Biochemist: The target is a TusA family sulfurtransferase from Alphaproteobacteria: MDIATTIDARGLLCPLPVLRLRKVLAALPAGAVVELLATDGASWIDVPHFCTQGGHVLISAEDRPGLRYLVRKG

The starting nanobody, numbered sequentially, is: EVQLVESGGGLVQPGGSLRLSCAASGFTFSDQWISWVRQAPGKGLEWIGRINPDGDTDYNPSLKSLVTISRDNSKNTLYLQMNSLRAEDTATYYCATLEKYGGRAGPLYWGQGTTVTVSS

The predicted pose of the binder on its target:
């Protein structure tokens, strides 16, 4: 799986991790995969919710050792 | 099937306290964080905090001094204790969980919500 880019949003609080994810995805073609790194627990709800609302696919979500999401632009 | 049912909402005066419940079934709590989220009328979702099965909690920093999340594993129930309530806390309160299959993400499940109105 090719990751187009990695967004380091560790240390950032809601809504900043999802806002960065949205901005990065807007610049990428459909099918592109983005990795998002976070520490704010709100992202565990915000990222899946954003994906559903925006028509993106949440491929994976990990909570150990830190919060890590793979999202495919829809 | 995953079910989340919130209860305990109602009318409360400013400065008051209220405890909400979230009864959960259809999944194993041992691997899942469960969050409390609220939505004020006409506003977006606001994450309150989350708790894991071991009792570790993580809170929205702006609400941390006003709320406490706890759980009773014998009842598969989460609680949200809210203190010093203000009109701005008027909202529908939901519990939610992201289902996972190892590292692969599944659906985000929500309850139906319970409404809290803070008014004189």
């Amino acid at each position: 799986m090719d990751i187009a880019t990695t967004i380091d949003a560790r240390g950032l609080l809601c809504p900043l991790p999802v806002l960065r994810l949205r901005k990065v995805l807007a610049a990428l073609p459909a099918g592109a995969v983005v990795e998002l790194l976070a520490t704010d627990g709100a992202s565990w709800i915000d990222v899946p919710h954003f994906c559903t609302q925006g028509g993106h696919v949440l491929i994976s979500a990990e909570d150990r050792p830190g919060l890590r999401y793979l999202v495919r632009k829809g | 099937e995953v079910q989340l049912v919130e209860s305990g909402g109602g009318l409360v005066q400013p400065g008051g306290s209220l405890r909400l419940s979230c009864a959960a079934s259809g999944f194993t709590f041992s691997d899942q964080w469960i969050s409390w989220v609220r939505q004020a009328p006409g506003k977006g979702l606001e994450w309150i905090g989350r708790i894991n099965p071991d009792g570790d909690t993580d809170y929205n920093p702006s609400l941390k001094s006003l709320v406490t999340i706890s759980r009773d594993n014998s009842k598969n129930t989460l609680y949200l204790q809210m203190n010093s309530l203000r009109a701005e806390d008027t909202a529908t309160y939901y519990c939610a969980t992201l289902e996972k299959y190892g590292g692969r993400a599944g659906p985000l499940y929500w309850g139906q919500g319970t409404t809290v109105t803070v008014s004189s």

All structures and binding effects here are computed rather than measured.

What does the binder replacement Asp58Ile do in the first round?

Structural biologist: It is predicted to diminish binding greatly. Asp58, in CDR2, only grazes target Gly41, which hardly explains why the variant has no reliable pose.

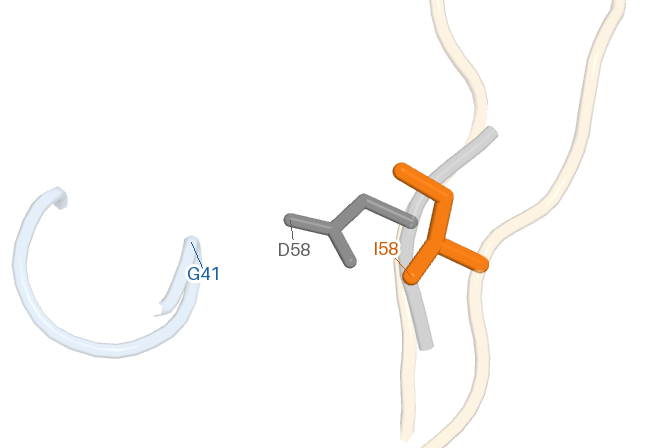
Asp58Ile beside target Gly41, with the old side chain gray, the new one orange and the target blue. Throughout, dashed lines are the polar contacts of just the one model drawn; the description keeps to bonds found in a majority of the models.

Biochemist: What about Ser35Thr, Leu98Tyr and Ala105Phe together?

Structural biologist: The modelled interface deteriorates severely. Originally, Ser35 in CDR1 meets target Ile45. In CDR3, Leu98 rests against target Trp44, Pro48 and Leu58, while Ala105 touches target Leu58 and Ser60 and shares a backbone hydrogen bond with Ile59. The variant cannot be placed confidently, perhaps through crowding, but no single replacement can be blamed.

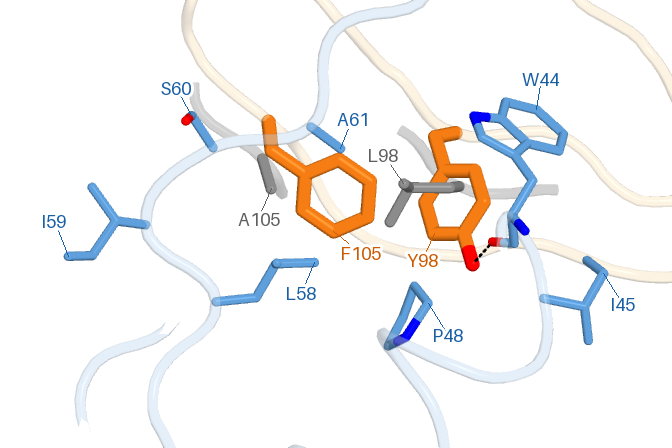
Leu98Tyr and Ala105Phe near target Trp44, Pro48, Leu58 and Ser60.

Biochemist: And Leu108Thr, in CDR3?

Structural biologist: It is a far poorer predicted binder. Leucine covers Ile45, Pro48 and His49 on the target's helix. Smaller, polar threonine may cover them inadequately, and no convincing complex emerges.

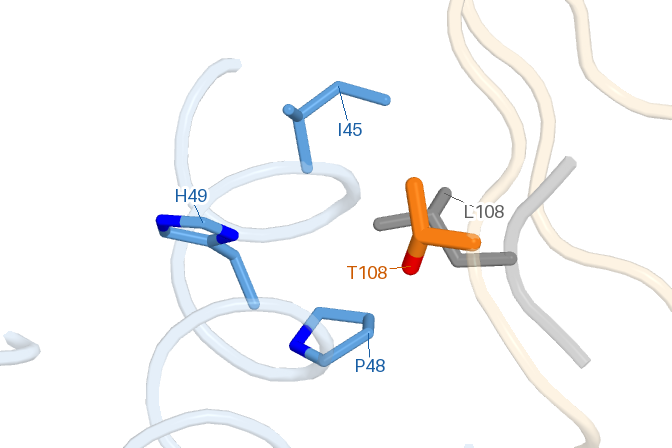
Leu108Thr with target Ile45, Pro48 and His49.

Biochemist: How does Ala96Leu fare?

Structural biologist: It is predicted to bind much worse. Alanine, at the base of CDR3, just brushes target Ile45. With leucine the pose becomes uncertain, possibly for lack of room.

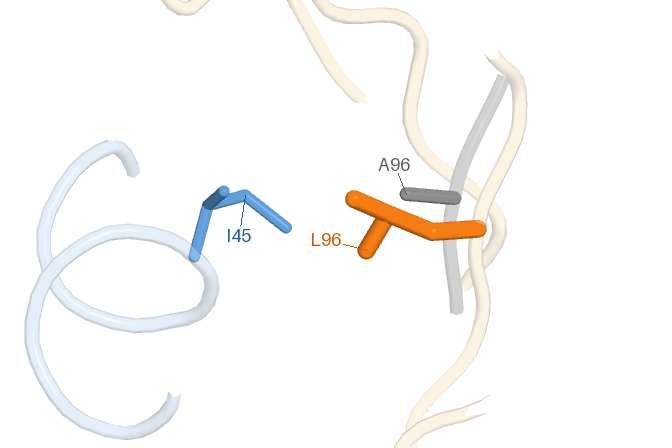
Ala96Leu beside target Ile45.

Biochemist: What happens with Leu108His?

Structural biologist: Predicted binding diminishes sharply. Leucine's fit against target Ile45, Pro48 and His49 gives way to no dependable arrangement, suggesting that a polar ring suits this largely nonpolar patch poorly.

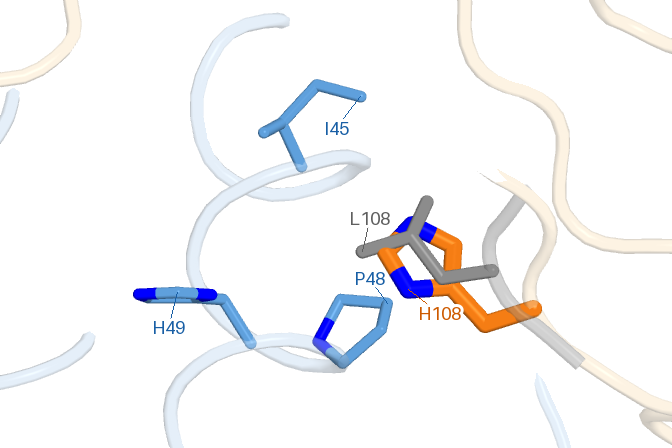
Leu108His with target Ile45, Pro48 and His49.

Biochemist: And Ser35Asn?

Structural biologist: That makes a much poorer predicted binder. Serine sits against target Ile45, while the asparagine variant has no trustworthy pose to reveal the cause.

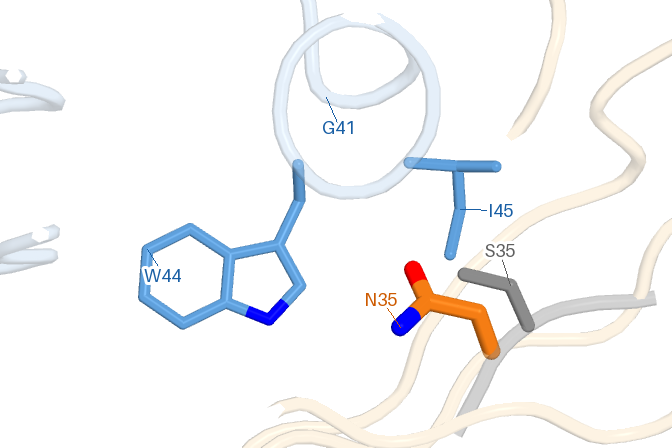
Ser35Asn near target Gly41, Trp44 and Ile45.

Biochemist: What does Trp33Tyr do in CDR1?

Structural biologist: It is predicted to boost binding, giving the best design so far. Tyrosine keeps tryptophan's contact with target Trp44 and hydrogen bond to target Asp63, and also packs against that aspartate. The smaller ring may let neighbours settle: binder Arg50 now meets target Trp44, and binder Asp56 forms a salt bridge with target Arg64.

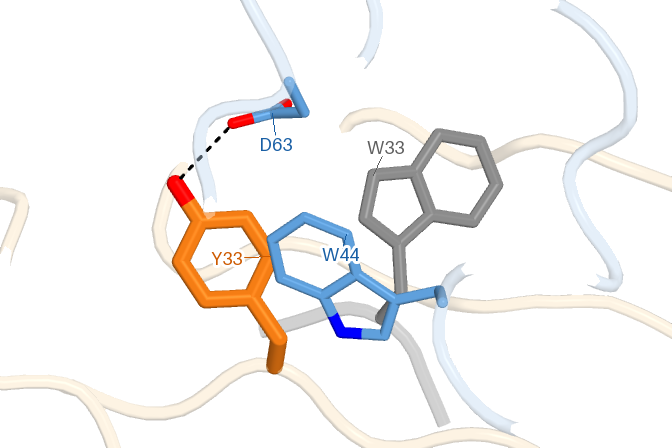
Trp33Tyr with target Trp44 and Asp63.

Biochemist: What about adding Gly103Lys in CDR3?

Structural biologist: The modelled interface improves, and lysine is kept. The backbone hydrogen bond to target Ala61 remains, while the new side chain lies along target Glu62 and forms a salt bridge with it, plausibly explaining the gain.

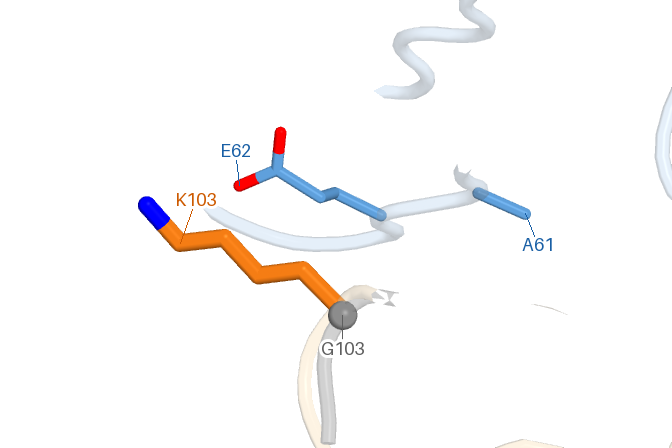
Gly103Lys with target Ala61 and Glu62.

Biochemist: And Asp54Glu, in CDR2?

Structural biologist: It is predicted to bind worse than the best design so far. Either acid pairs with target Arg64, but binder Asp56 loses its bridge to that arginine, and binder Arg50 leaves target Trp44. The extra length may disturb these neighbours.

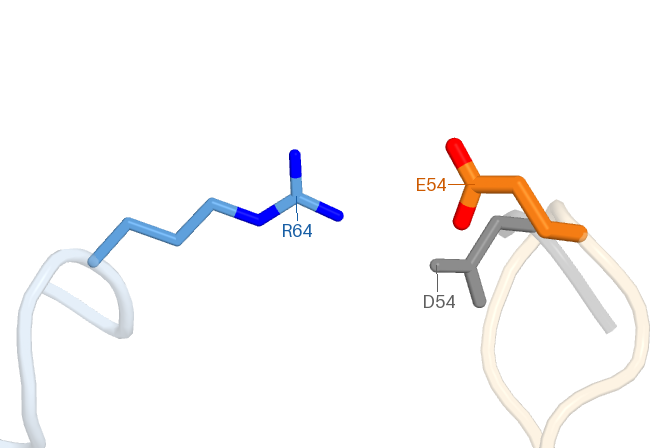
Asp54Glu near target Arg64, with the old binder laid onto the new pose.

Biochemist: What comes of Glu99Leu, in CDR3?

Structural biologist: It is a better predicted binder and is carried forward. Neither side chain touches the target steadily, so the contacts do not explain this.

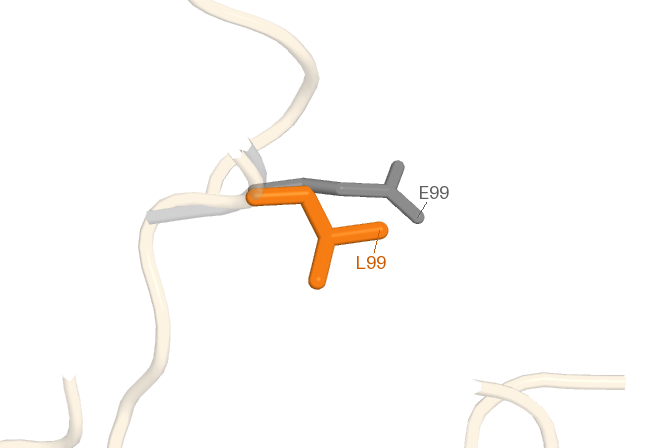
Glu99Leu, with no target residue close enough to draw.

Biochemist: Suppose a round combines Ile34Met, Asp54Glu and Lys103Gly?

Structural biologist: Predicted binding diminishes greatly. Binder position 34, in CDR1, makes no steady contact either way, Glu54 only skims target Arg64, and Gly103 loses the bonds to target Ala61 and Glu62. Binder Arg50 gains a salt bridge to target Asp63, but binder Asn52 loses its hydrogen bond there, and binder Trp47 leaves target Ile45. Removing lysine probably contributes, given its earlier benefit.

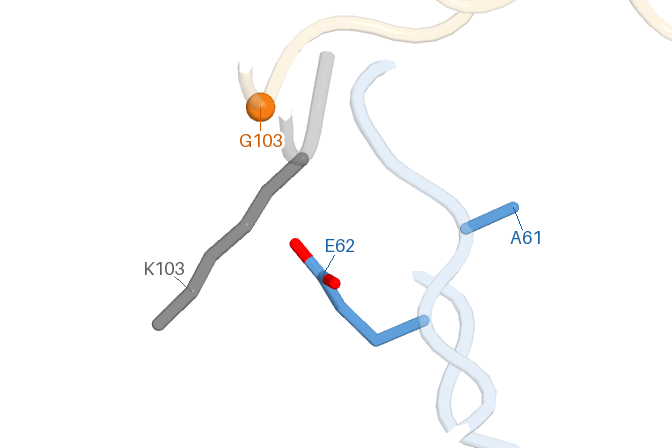
Lys103Gly with target Ala61 and Glu62.

Biochemist: How about Arg50Trp, in CDR2?

Structural biologist: The modelled interface deteriorates badly. Arginine touches target Trp44, and tryptophan additionally reaches target Gly41 and Leu67. However, binder Asn52 and Asp56 lose their respective bonds to target Asp63 and Arg64. The extra packing apparently cannot repay those polar losses.

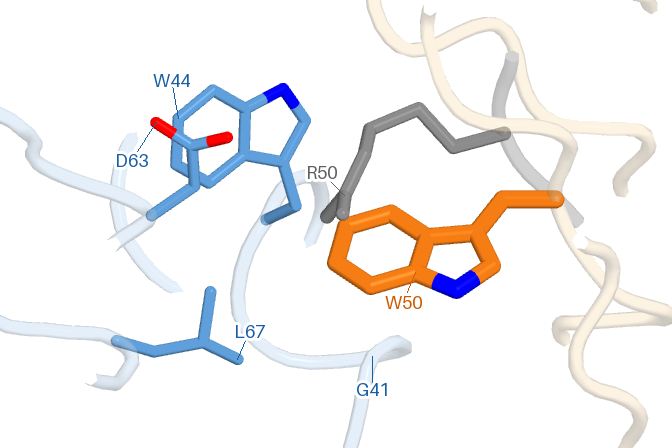
Arg50Trp among target Gly41, Trp44, Asp63 and Leu67.

Biochemist: And Ala96Gly?

Structural biologist: It is predicted to bind worse. Alanine's light touch on target Ile45 disappears, as does binder Trp47's contact there. The methyl group may fill a small space.

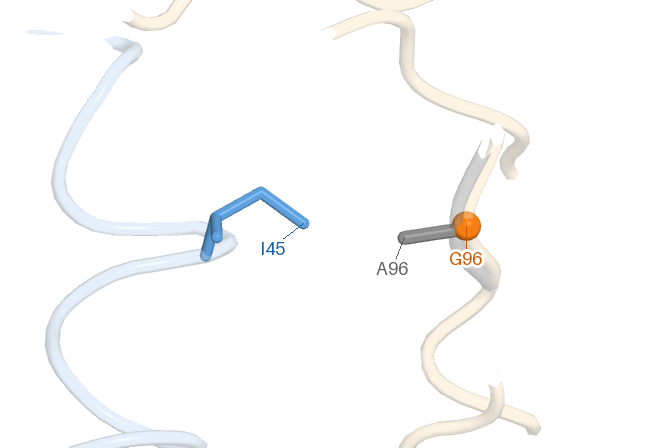
Ala96Gly beside target Ile45.

Biochemist: What does Leu108Tyr give?

Structural biologist: A poorer predicted binder. Leucine at this stage contacts target Pro48 and His49, and tyrosine adds target Ile45. Lost contact is therefore no explanation; leucine's nonpolar shape may simply fit better.

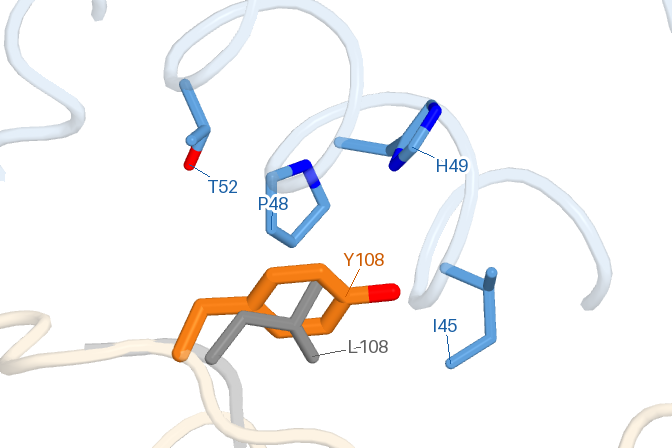
Leu108Tyr with target Ile45, Pro48, His49 and Thr52.

Biochemist: And Ala96Asp?

Structural biologist: It is predicted to diminish binding severely. No reliable pose emerges, but replacing a methyl beside target Ile45 would probably put a charge in greasy surroundings.

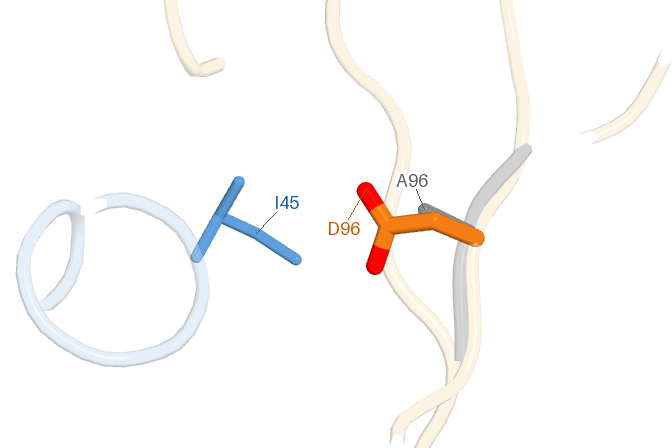
Ala96Asp near target Ile45, with the variant laid onto the earlier design's pose.

Biochemist: What about Ser35Asp, Lys100Arg and Arg104Lys?

Structural biologist: Predicted binding is essentially unchanged, so none is kept. Asp35 still meets target Ile45, so size alone seems not to explain the asparagine result. In CDR3, Arg100 retains lysine's contact with target Trp44 and hydrogen bond to the target's Ala61 backbone, adding packing there. Position 104 still grazes target Ile59 and Ser60, and binder Arg50 gains a hydrogen bond to the target's Gly41 backbone.

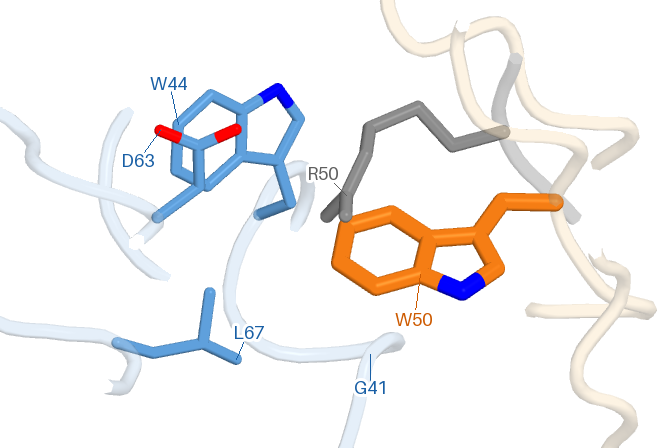
Arg50Trp among target Gly41, Trp44, Asp63 and Leu67.Biochemist: Just before that round comes Arg50Trp with Lys103Trp and Arg104Asn. How does that fare against the same best design so far?

Structural biologist: It is predicted to bind far worse. Trp50 again spreads over target Gly41, Trp44 and Leu67, with the same polar losses, and binder Trp47 leaves target Ile45. Trp103 loses the bonds to target Ala61 and Glu62, while Asn104 only brushes target Ile59. Their separate effects are unresolved. This trio removes positive charges, which Lys100Arg and Arg104Lys preserve.

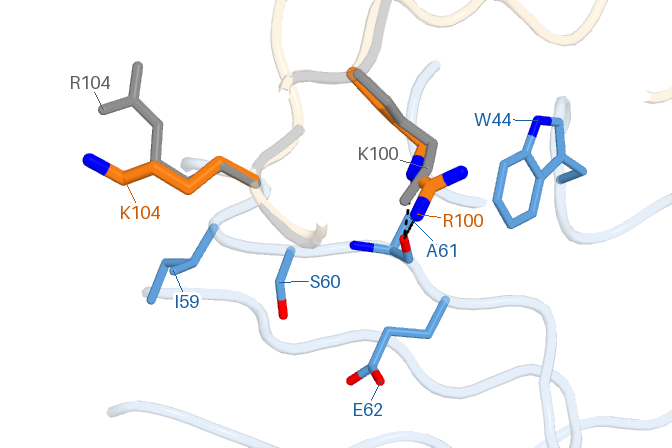
Lys100Arg and Arg104Lys near target Trp44, Ile59, Ser60 and Ala61.

Biochemist: What follows from Ile34Met, Asp54Glu and Lys100Thr?

Structural biologist: The modelled interface improves, and all three are kept. Met34 makes no steady contact, Glu54 only skims target Arg64, and Thr100 holds target Trp44 but loses the hydrogen bond to Ala61. Binder Arg50 moves from target Trp44 to Gly41 and forms a salt bridge with target Asp63, while binder Asp58 hydrogen-bonds to the target's Gly41 backbone. These gains may outweigh binder Val37 and Trp47 leaving target Ile45, though no single replacement earns the credit.

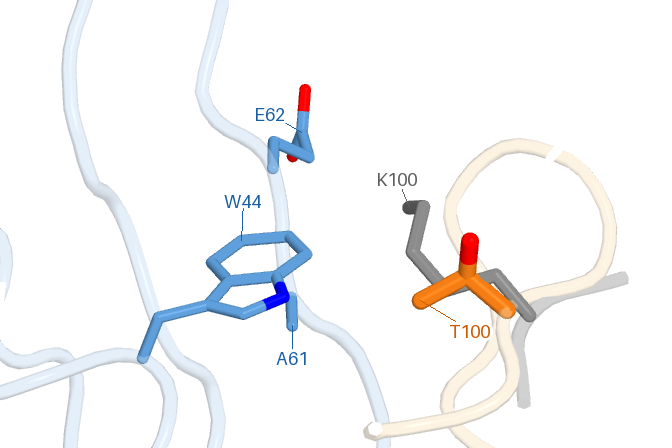
Lys100Thr with target Trp44, Ala61 and Glu62.

Biochemist: And Glu54Ser?

Structural biologist: Predicted binding stays about level, so glutamate remains. Serine gives up a faint contact with target Arg64 that apparently matters little.

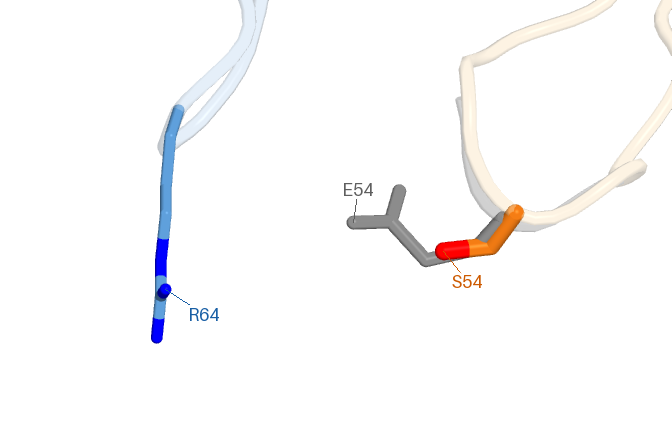
Glu54Ser near target Arg64.

Biochemist: Which design is best overall?

Structural biologist: The one carrying Trp33Tyr, Ile34Met, Asp54Glu, Glu99Leu, Lys100Thr and Gly103Lys. It has a confidently modelled interface and is predicted to bind far better than the start: EVQLVESGGGLVQPGGSLRLSCAASGFTFSDQYMSWVRQAPGKGLEWIGRINPEGDTDYNPSLKSLVTISRDNSKNTLYLQMNSLRAEDTATYYCATLLTYGKRAGPLYWGQGTTVTVSS

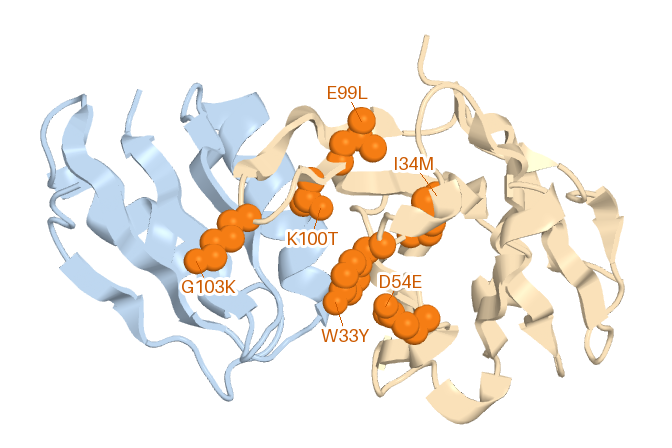
The final complex, with the target pale blue, the binder pale orange and side chains differing from the start as orange spheres.

Biochemist: So what does this target want from a binder?

Structural biologist: The predictions favor nonpolar cover for the target helix around Trp44, Ile45, Pro48 and His49, supplied by binder Leu98 and Leu108 with framework Leu45, Trp47 and Trp110. Along the target's strand, they favor backbone hydrogen bonds from binder Ala105 and Lys103 to target Ile59 and Ala61, with the lysine beside target Glu62. Target Asp63 is served by a hydrogen-bonding ring, binder Tyr33, and a positive charge, binder Arg50.

Elsewhere on the binder, they prefer alanine at 96 and, for unclear reasons, leucine at 99. They disfavor tryptophan at 50, isoleucine at 58, asparagine at 35, and threonine, histidine or tyrosine at 108. Extra contact alone does not ensure better predicted binding, especially when it costs nearby polar bonds.